A glycine ends the chain of this target, a MoaD/ThiS family protein from Actinomycetota, and in this family that terminal residue typically serves to carry sulfur. The binder was a helical miniprotein of 87 residues. Every structure and every effect on binding described here came from computational prediction, and none was measured.

Target sequence: MAAQMKTGEGLVRVEFFGPFREFGHRVDLTVPSEVSFEELVSLLEERVGPGFADRAARRNTTFILDSRIVPPQALGEVRVCPGDRAAFALLVGGG

Starting binder sequence: SELTEEEIEELIDVILKKIEKAFKDEDYDKLSPEQKEQFKELVKVVIRFALEDFGIKNLEDFIKSEEELFKFVKSKAKEYLDFILNN

Co-folded model of the target and the binder:
Amino acid sequence: MAAQMKTGEGLVRVEFFGPFREFGHRVDLTVPSEVSFEELVSLLEERVGPGFADRAARRNTTFILDSRIVPPQALGEVRVCPGDRAAFALLVGGG
Amino acid sequence: SELTEEEIEELIDVILKKIEKAFKDEDYDKLSPEQKEQFKELVKVVIRFALEDFGIKNLEDFIKSEEELFKFVKSKAKEYLDFILNN
């Protein structure tokens, strides 16, 4: 089933793993332009429901952009662009 | 015709099992049960993205590209293993 996409906007596919599965398996998120990690999390919470932002902010969260694990200290510099693929998963042993 | 989501998940499982077997001679056995679950989850992400990057549209594409796909996923899985062991 093809995702609906508006001309001039971009799509970011976000996959959920581990405890993030309570929010679904996958979401196709329409973004107006490149967004920060914080903006991505806000948009995802609007889409998948309350509690997502709190869960994503926990220290045992792994964020993957395309094929790269983004270290927690680098999240503030992340730019997620239309066409990107992202994932949220559990980080074990990170703390 | 193109792969269904069910077929994609089957291919992911095939590659994941090959990855797990390939890493039995590495530091994989040093992972706790929770760390093994994290490793498997992260590797599944890599496999799904790699199927797209390699342009895998059907089983024939998969068969033709399987060796290169596996090498790519294995390289990324090694990075994930090292990340887990050092964090």
């Amino acid at each position: 089933m093809a995702a609906q996409m508006k001309t001039g906007e971009g799509l970011v596919r976000v996959e959920f793993f581990g405890p993030f599965r309570e929010f679904g398996h996958r979401v196709d998120l329409t973004v107006p332009s490149e967004v920060s990690f914080e903006e991505l999390v806000s948009l995802l919470e609007e889409r998948v429901g309350p509690g997502f932002a709190d869960r994503a902010a926990r220290r045992n969260t792994t964020f993957i952009l395309d094929s790269r694990i983004v270290p927690p200290q680098a999240l503030g510099e992340v730019r997620v662009c239309p066409g990107d693929r992202a994932a949220f998963a559990l980080l074990v042993g990170g703390g | 015709s193109e792969l269904t989501e069910e077929e994609i998940e089957e291919l992911i499982d095939v590659i994941l099992k090959k990855i797990e077997k390939a890493f039995k001679d590495e530091d994989y056995d040093k992972l706790s049960p929770e760390q093994k679950e994290q490793f498997k989850e992260l590797v599944k992400v890599v496999i799904r993205f790699a199927l797209e990057d390699f342009g895998i549209k059907n089983l024939e594409d998969f068969i033709k590209s399987e060796e290169e796909l596996f090498k790519f996923v294995k390289s990324k899985a090694k990075e994930y293993l090292d990340f887990i062991l050092n964090n």

Each step changed the binder and was compared with the reference, the best design up to that point. The first reference was the starting sequence, which could not be placed on the target with any certainty.

The first step, E41→R/F49→M, was predicted to diminish binding. Both replacements lay in the binder's second helix, one reversing a charge and the other trading a ring for a flexible chain. With neither design reliably docked, there were no contacts to explain the difference.

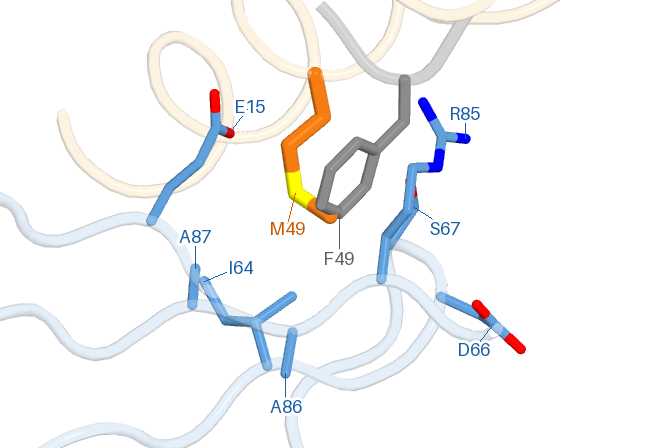
F49→M near target E15, I64 and R85, with the old side chain in gray, the new one in orange and target residues in blue. Here and below, any dashes link polar atoms that lie close in one sampled model; a bond that most other predictions lack is treated as absent in the text.

Q38→N/F83→L was predicted to boost binding and became the reference. A defined interface now appeared. N38, in the second helix, hydrogen-bonded to the backbone of target L90 and V92 and lay against L91 and V92, while L83, in the third, met target I69 and L91. A short amide suits exposed backbone, and leucine suits an aliphatic patch, but their contributions could not be separated.

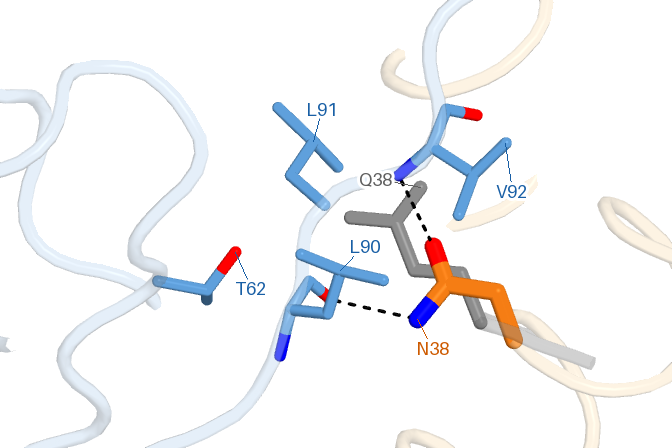
Q38→N beside target L90, L91 and V92.

The next step, E52→L/N87→R, was predicted to be damaging, and the docking became uncertain again. E52, in the second helix, had formed salt bridges with target R13 and R85, which leucine cannot do. N87, at the binder's C-terminus, had shared a backbone hydrogen bond with the target's terminal G95. The lost charge pairing seemed the more obvious cost.

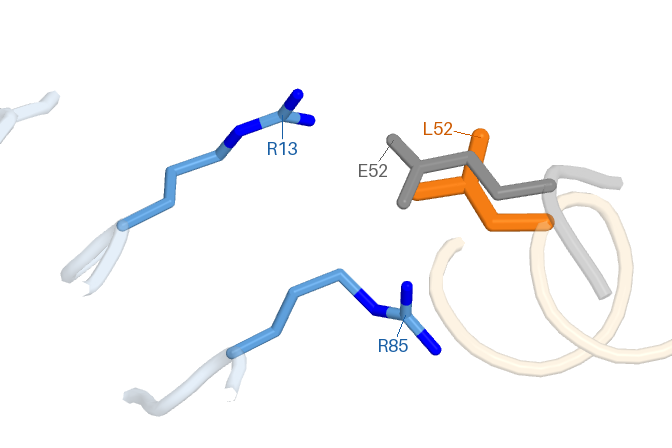
E52→L beside target R13 and R85.

With V45→T/F49→L, predicted binding diminished sharply and no dependable complex remained. In the second helix, V45 had rested on target F17 and I64, and F49 had lain against target D66 and R85, with a backbone hydrogen bond to the latter. Threonine brought a hydroxyl to a nonpolar patch and leucine removed a broad ring, so either could have been responsible.

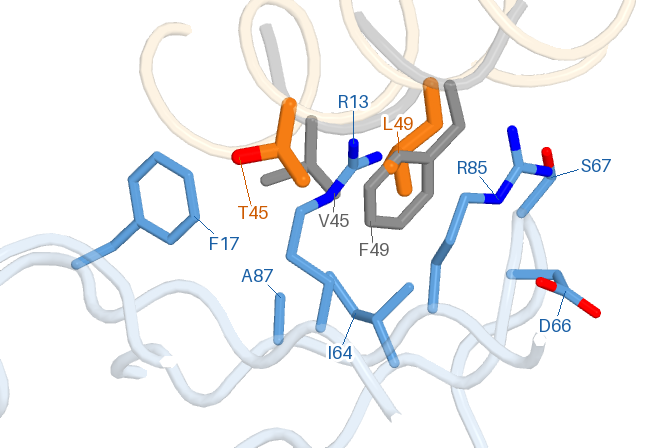
V45→T/F49→L laid onto the earlier design's pose, near target F17, I64, D66 and R85.

Q35→P/F49→M was predicted to diminish binding, again without a reliable placement. Q35, early in the second helix, had touched target V92 and hydrogen-bonded to the backbone of G93. Proline has no side-chain donor and can distort a helix, while methionine may have been a poor substitute for the flat ring against target D66 and R85.

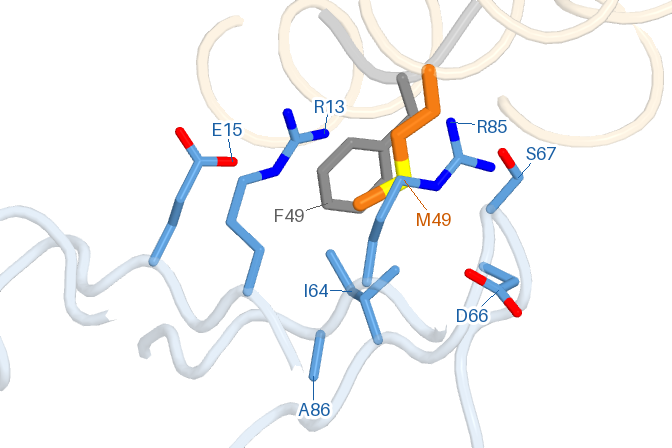
F49→M near target I64, D66 and R85.

For F49→L/F72→I, the prediction was severe damage, with the binder's position unresolved. F72, in the third helix, had leaned on target S67, next to the D66 contacted by F49. Shrinking both aromatics probably withdrew support from the same target loop on two sides.

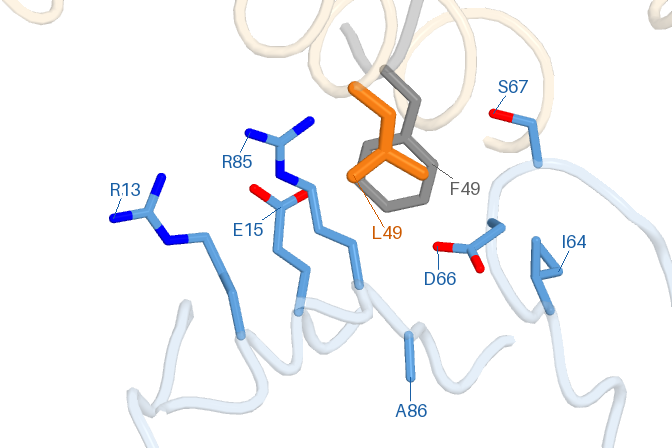
F49→L near target D66, S67 and R85.

N38→Y/R48→A was predicted to diminish binding greatly, and the model could not settle on a complex. Tyrosine was probably too long to repeat the hydrogen bonds from N38 to the backbone of target L90 and V92. Alanine also removed the salt bridge between R48, in the second helix, and target E15.

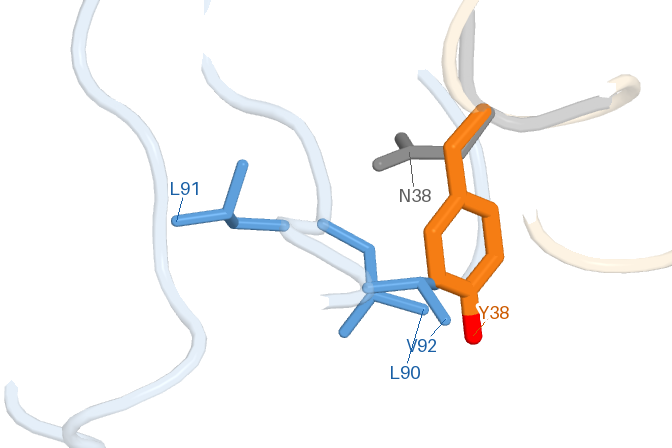
N38→Y laid onto the earlier design's pose, beside target L90, L91 and V92.

L42→N/K76→Q was predicted to boost binding greatly, and the reference now carried it along with Q38→N/F83→L. L42, in the second helix, had only grazed target T62, I64, I69, A89 and L90, whereas N42 sat against T62 and hydrogen-bonded to the L90 backbone. K76, in the third helix, had merely brushed target S67, whereas Q76 lay along R68 and bonded to the I69 backbone.

Binder V46 also gained contact with target I64 and I69, and F49 with S67. Two loosely engaged side chains had given way to amides with backbone partners, and removing a positive charge near target R68 may have helped too.

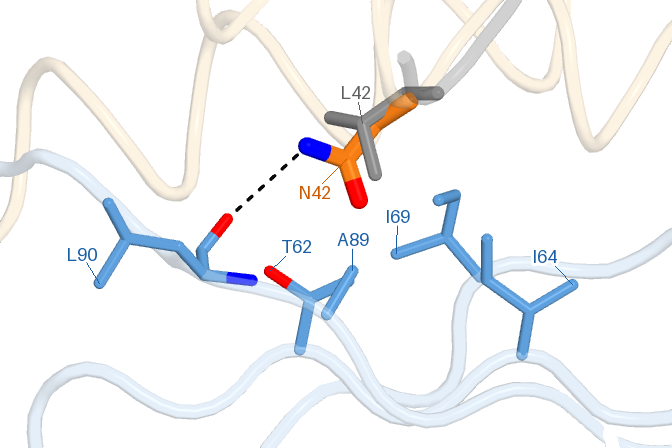
L42→N among target T62, I64, I69, A89 and L90.

E34→D/N42→R was predicted to be highly damaging and left the docking in doubt. E34, early in the second helix, had touched target V92, which the shorter aspartate might not reach. The likelier problem was a long, charged arginine where the compact N42 had fitted against target T62 and the L90 backbone.

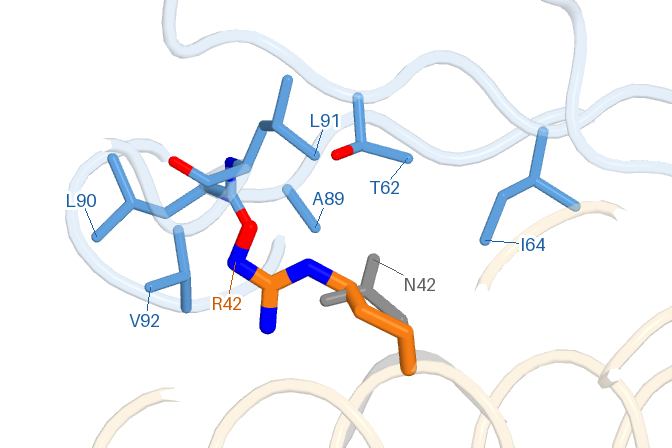
N42→R near target T62, A89 and L90.

The single replacement Q76→L was predicted to diminish binding steeply. Leucine touched target S67 but gave up the contact with R68 and the hydrogen bond to the I69 backbone. Binder F72 also came away from target S67 and R68, and V46 from I64. This suggested that the glutamine's hydrogen bond held the surrounding interface in register, a job that a nonpolar side chain of similar size could not do.

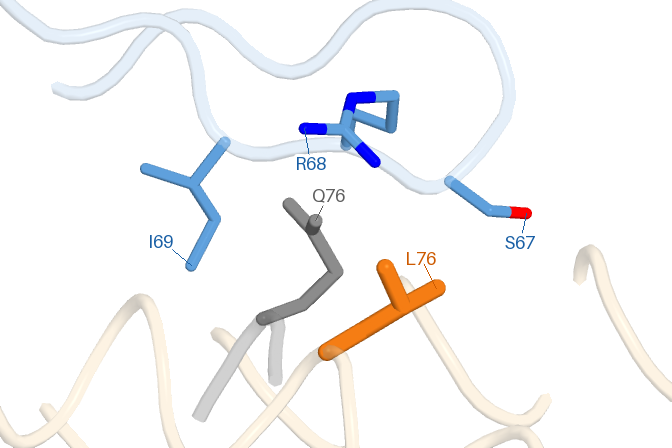
Q76→L beside target S67, R68 and I69.

Predicted binding was diminished by N38→M/N87→M. M38 lay against target L90 and V92 without bonding to their backbone. M87 spread over target R59, N60, L91 and G93, but the backbone bond that N87 had been making to G94 disappeared. Binder N42 gained a hydrogen bond to target T62 while Y80 lost one, and the R48 salt bridge broke. Added nonpolar contact apparently did not repay the lost polar interactions.

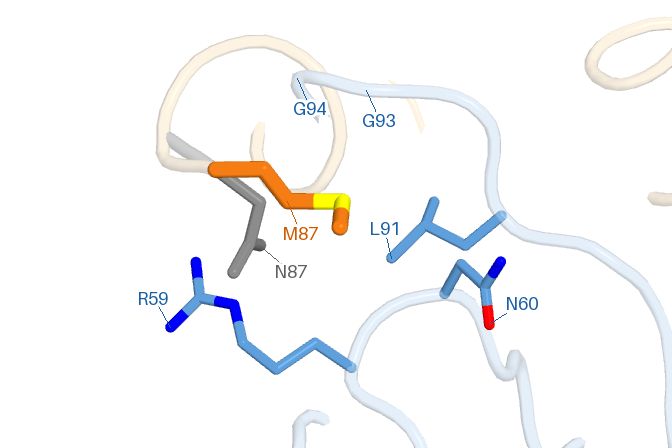
N87→M among target R59, N60, L91, G93 and G94.

Q35→K/F72→N was predicted to be very damaging. K35 stayed against target V92 and touched G93, but lacked the glutamine's hydrogen bond to the G93 backbone. The small, polar N72 made no lasting contact where phenylalanine had covered target S67 and R68. A new contact between binder V46 and target S67 evidently did not compensate.

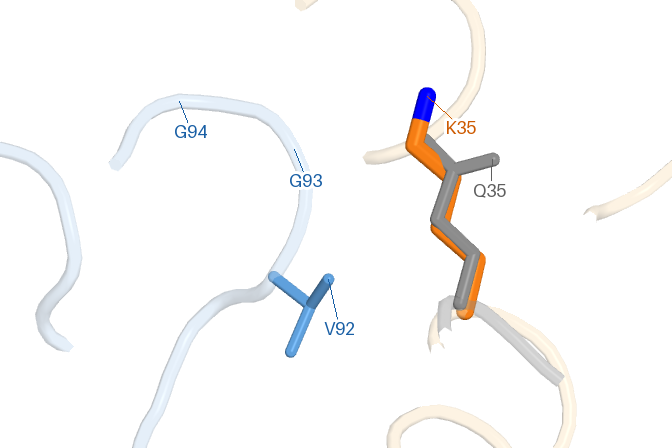
Q35→K beside target V92, G93 and G94.

R48→L/F49→Q was predicted to be tolerated, with about the same outcome as the reference, which was kept. L48 only skimmed target E15 and R85, losing the E15 salt bridge but also relieving a like-charge approach to R13. F49 had spanned target E15, I64, D66, S67 and R85 through A87; Q49 covered less but hydrogen-bonded to the backbone of D66 and S67. Polar bonds may therefore have stood in for the ring.

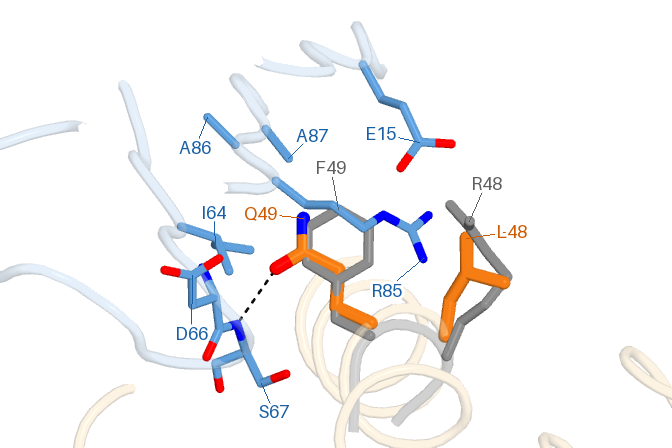
R48→L/F49→Q near target E15, D66, S67 and R85.

With F49→I/A50→Y, predicted binding diminished drastically and no trustworthy arrangement emerged. Isoleucine offered neither the ring's breadth nor an amide's hydrogen bonds. Its neighbour in the second helix, A50, had just reached target S67, and a tyrosine there may have crowded the loop.

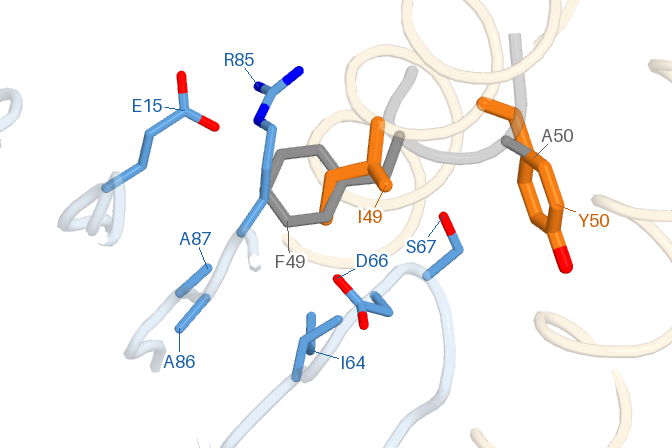
F49→I/A50→Y near target I64, D66, S67 and R85.

F72→L/L83→Y was predicted to leave binding essentially unchanged and was not carried forward. L72 kept only a glancing contact with target S67, while Y83 reached target P72 and L91 in place of the P71 that L83 had been touching. Elsewhere, binder N42 bonded to target T62 and V46 met S67, but F49 left S67, Y80 lost its bond to the L90 backbone, and D53 approached the like-charged target D66. Gains and losses seemed to cancel.

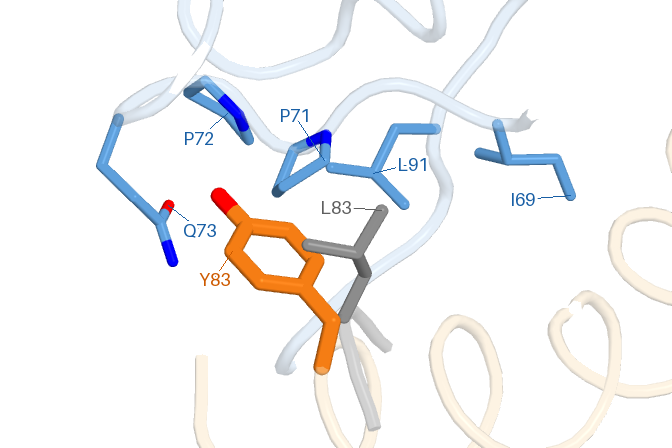
L83→Y near target P71, P72 and L91.

N38→D/F49→Q was predicted to do heavy damage, and the binder could no longer be positioned reliably. Since Q49 had been tolerated alongside L48, suspicion fell on D38, though the backgrounds differed. Aspartate has asparagine's shape but cannot donate hydrogen bonds to backbone carbonyls, as N38 presumably did at target L90 and V92.

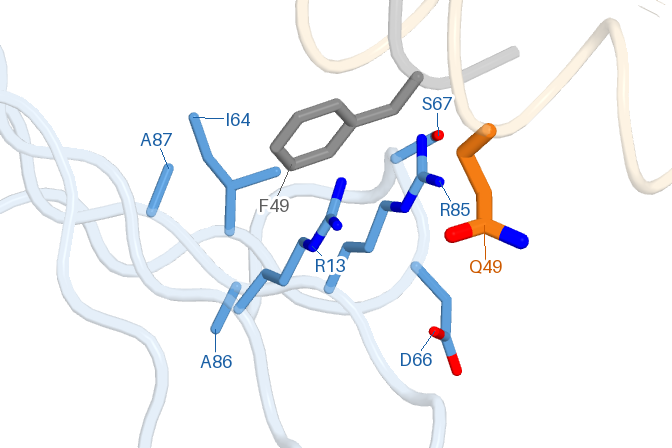
F49→Q near target D66, S67 and R85.

F49→I/E52→G was predicted to diminish binding. I49 retained target D66, S67 and R85 but no longer reached E15, I64, A86 or A87. Glycine, a poor helix former, gave up the salt bridges to target R13 and R85. The R48 salt bridge also went and binder D53 neared target D66, costs that apparently outweighed new contacts from N42 to target T62 and from V46 to S67.

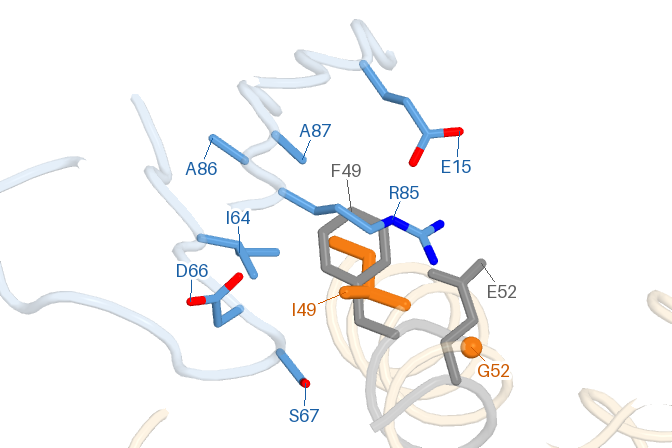
F49→I/E52→G near target E15, I64, D66 and R85.

Y80→F, in the third helix, was predicted to be advantageous and became the reference. The ring stayed against target T62, I69 and L91, while the tyrosine's hydrogen bonds to T62 and the L90 backbone vanished. Binder N42 picked up a bond to T62, and the salt bridge from R48 to target E15 was lost. The hydroxyl may have been competing with N42 for the same partners, although that N42 bond had also appeared in variants that did not improve.

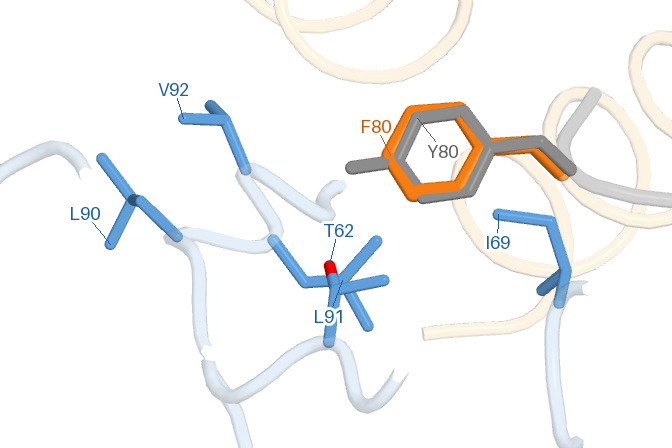
Y80→F among target T62, I69, L90 and L91.

The best design overall thus carried Q38→N/L42→N/K76→Q/Y80→F/F83→L. It had a confidently modelled interface and was predicted to bind far better than the start.

Final binder sequence: SELTEEEIEELIDVILKKIEKAFKDEDYDKLSPEQKENFKENVKVVIRFALEDFGIKNLEDFIKSEEELFKFVKSQAKEFLDLILNN

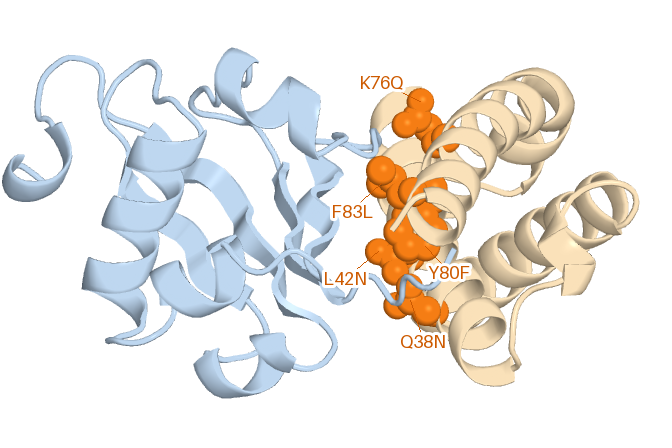
The whole final complex, with the target in pale blue, the binder in pale orange and side chains that differ from the start as orange spheres.

Above all, the predictions favored neutral amides on the binder facing exposed target backbone: N38 at L90 and V92, N42 at L90 and the nearby T62, Q76 at I69, and Q35 at G93. The evidence was cleanest at binder position 76, where leucine alone was very costly. Variants with charged or nonpolar residues at the other three positions also fared worse, though always with a second replacement present.

Between these anchors, the predictions favored nonpolar side chains: binder V45 over target F17 and I64, V46 on I69, and a ring without a hydroxyl at position 80 against T62, I69 and L91. Binder F49 suited the surface around target I64 and R85; glutamine was tolerated there in one pairing, while no variant with leucine, isoleucine or methionine held up. Binder position 72 appeared to need some nonpolar bulk beside target S67 and R68, and position 83 accepted leucine or, together with L72, tyrosine.

At the edge, the favored design offered acids, E52 to target R13 and R85 and D53 to R85, whereas the salt bridge to target E15 appeared dispensable. The predictions argued against removing the acid at binder position 52, crowding positions 38, 42 or 50, and trading a hydrogen bond to the target's backbone for nonpolar contact alone.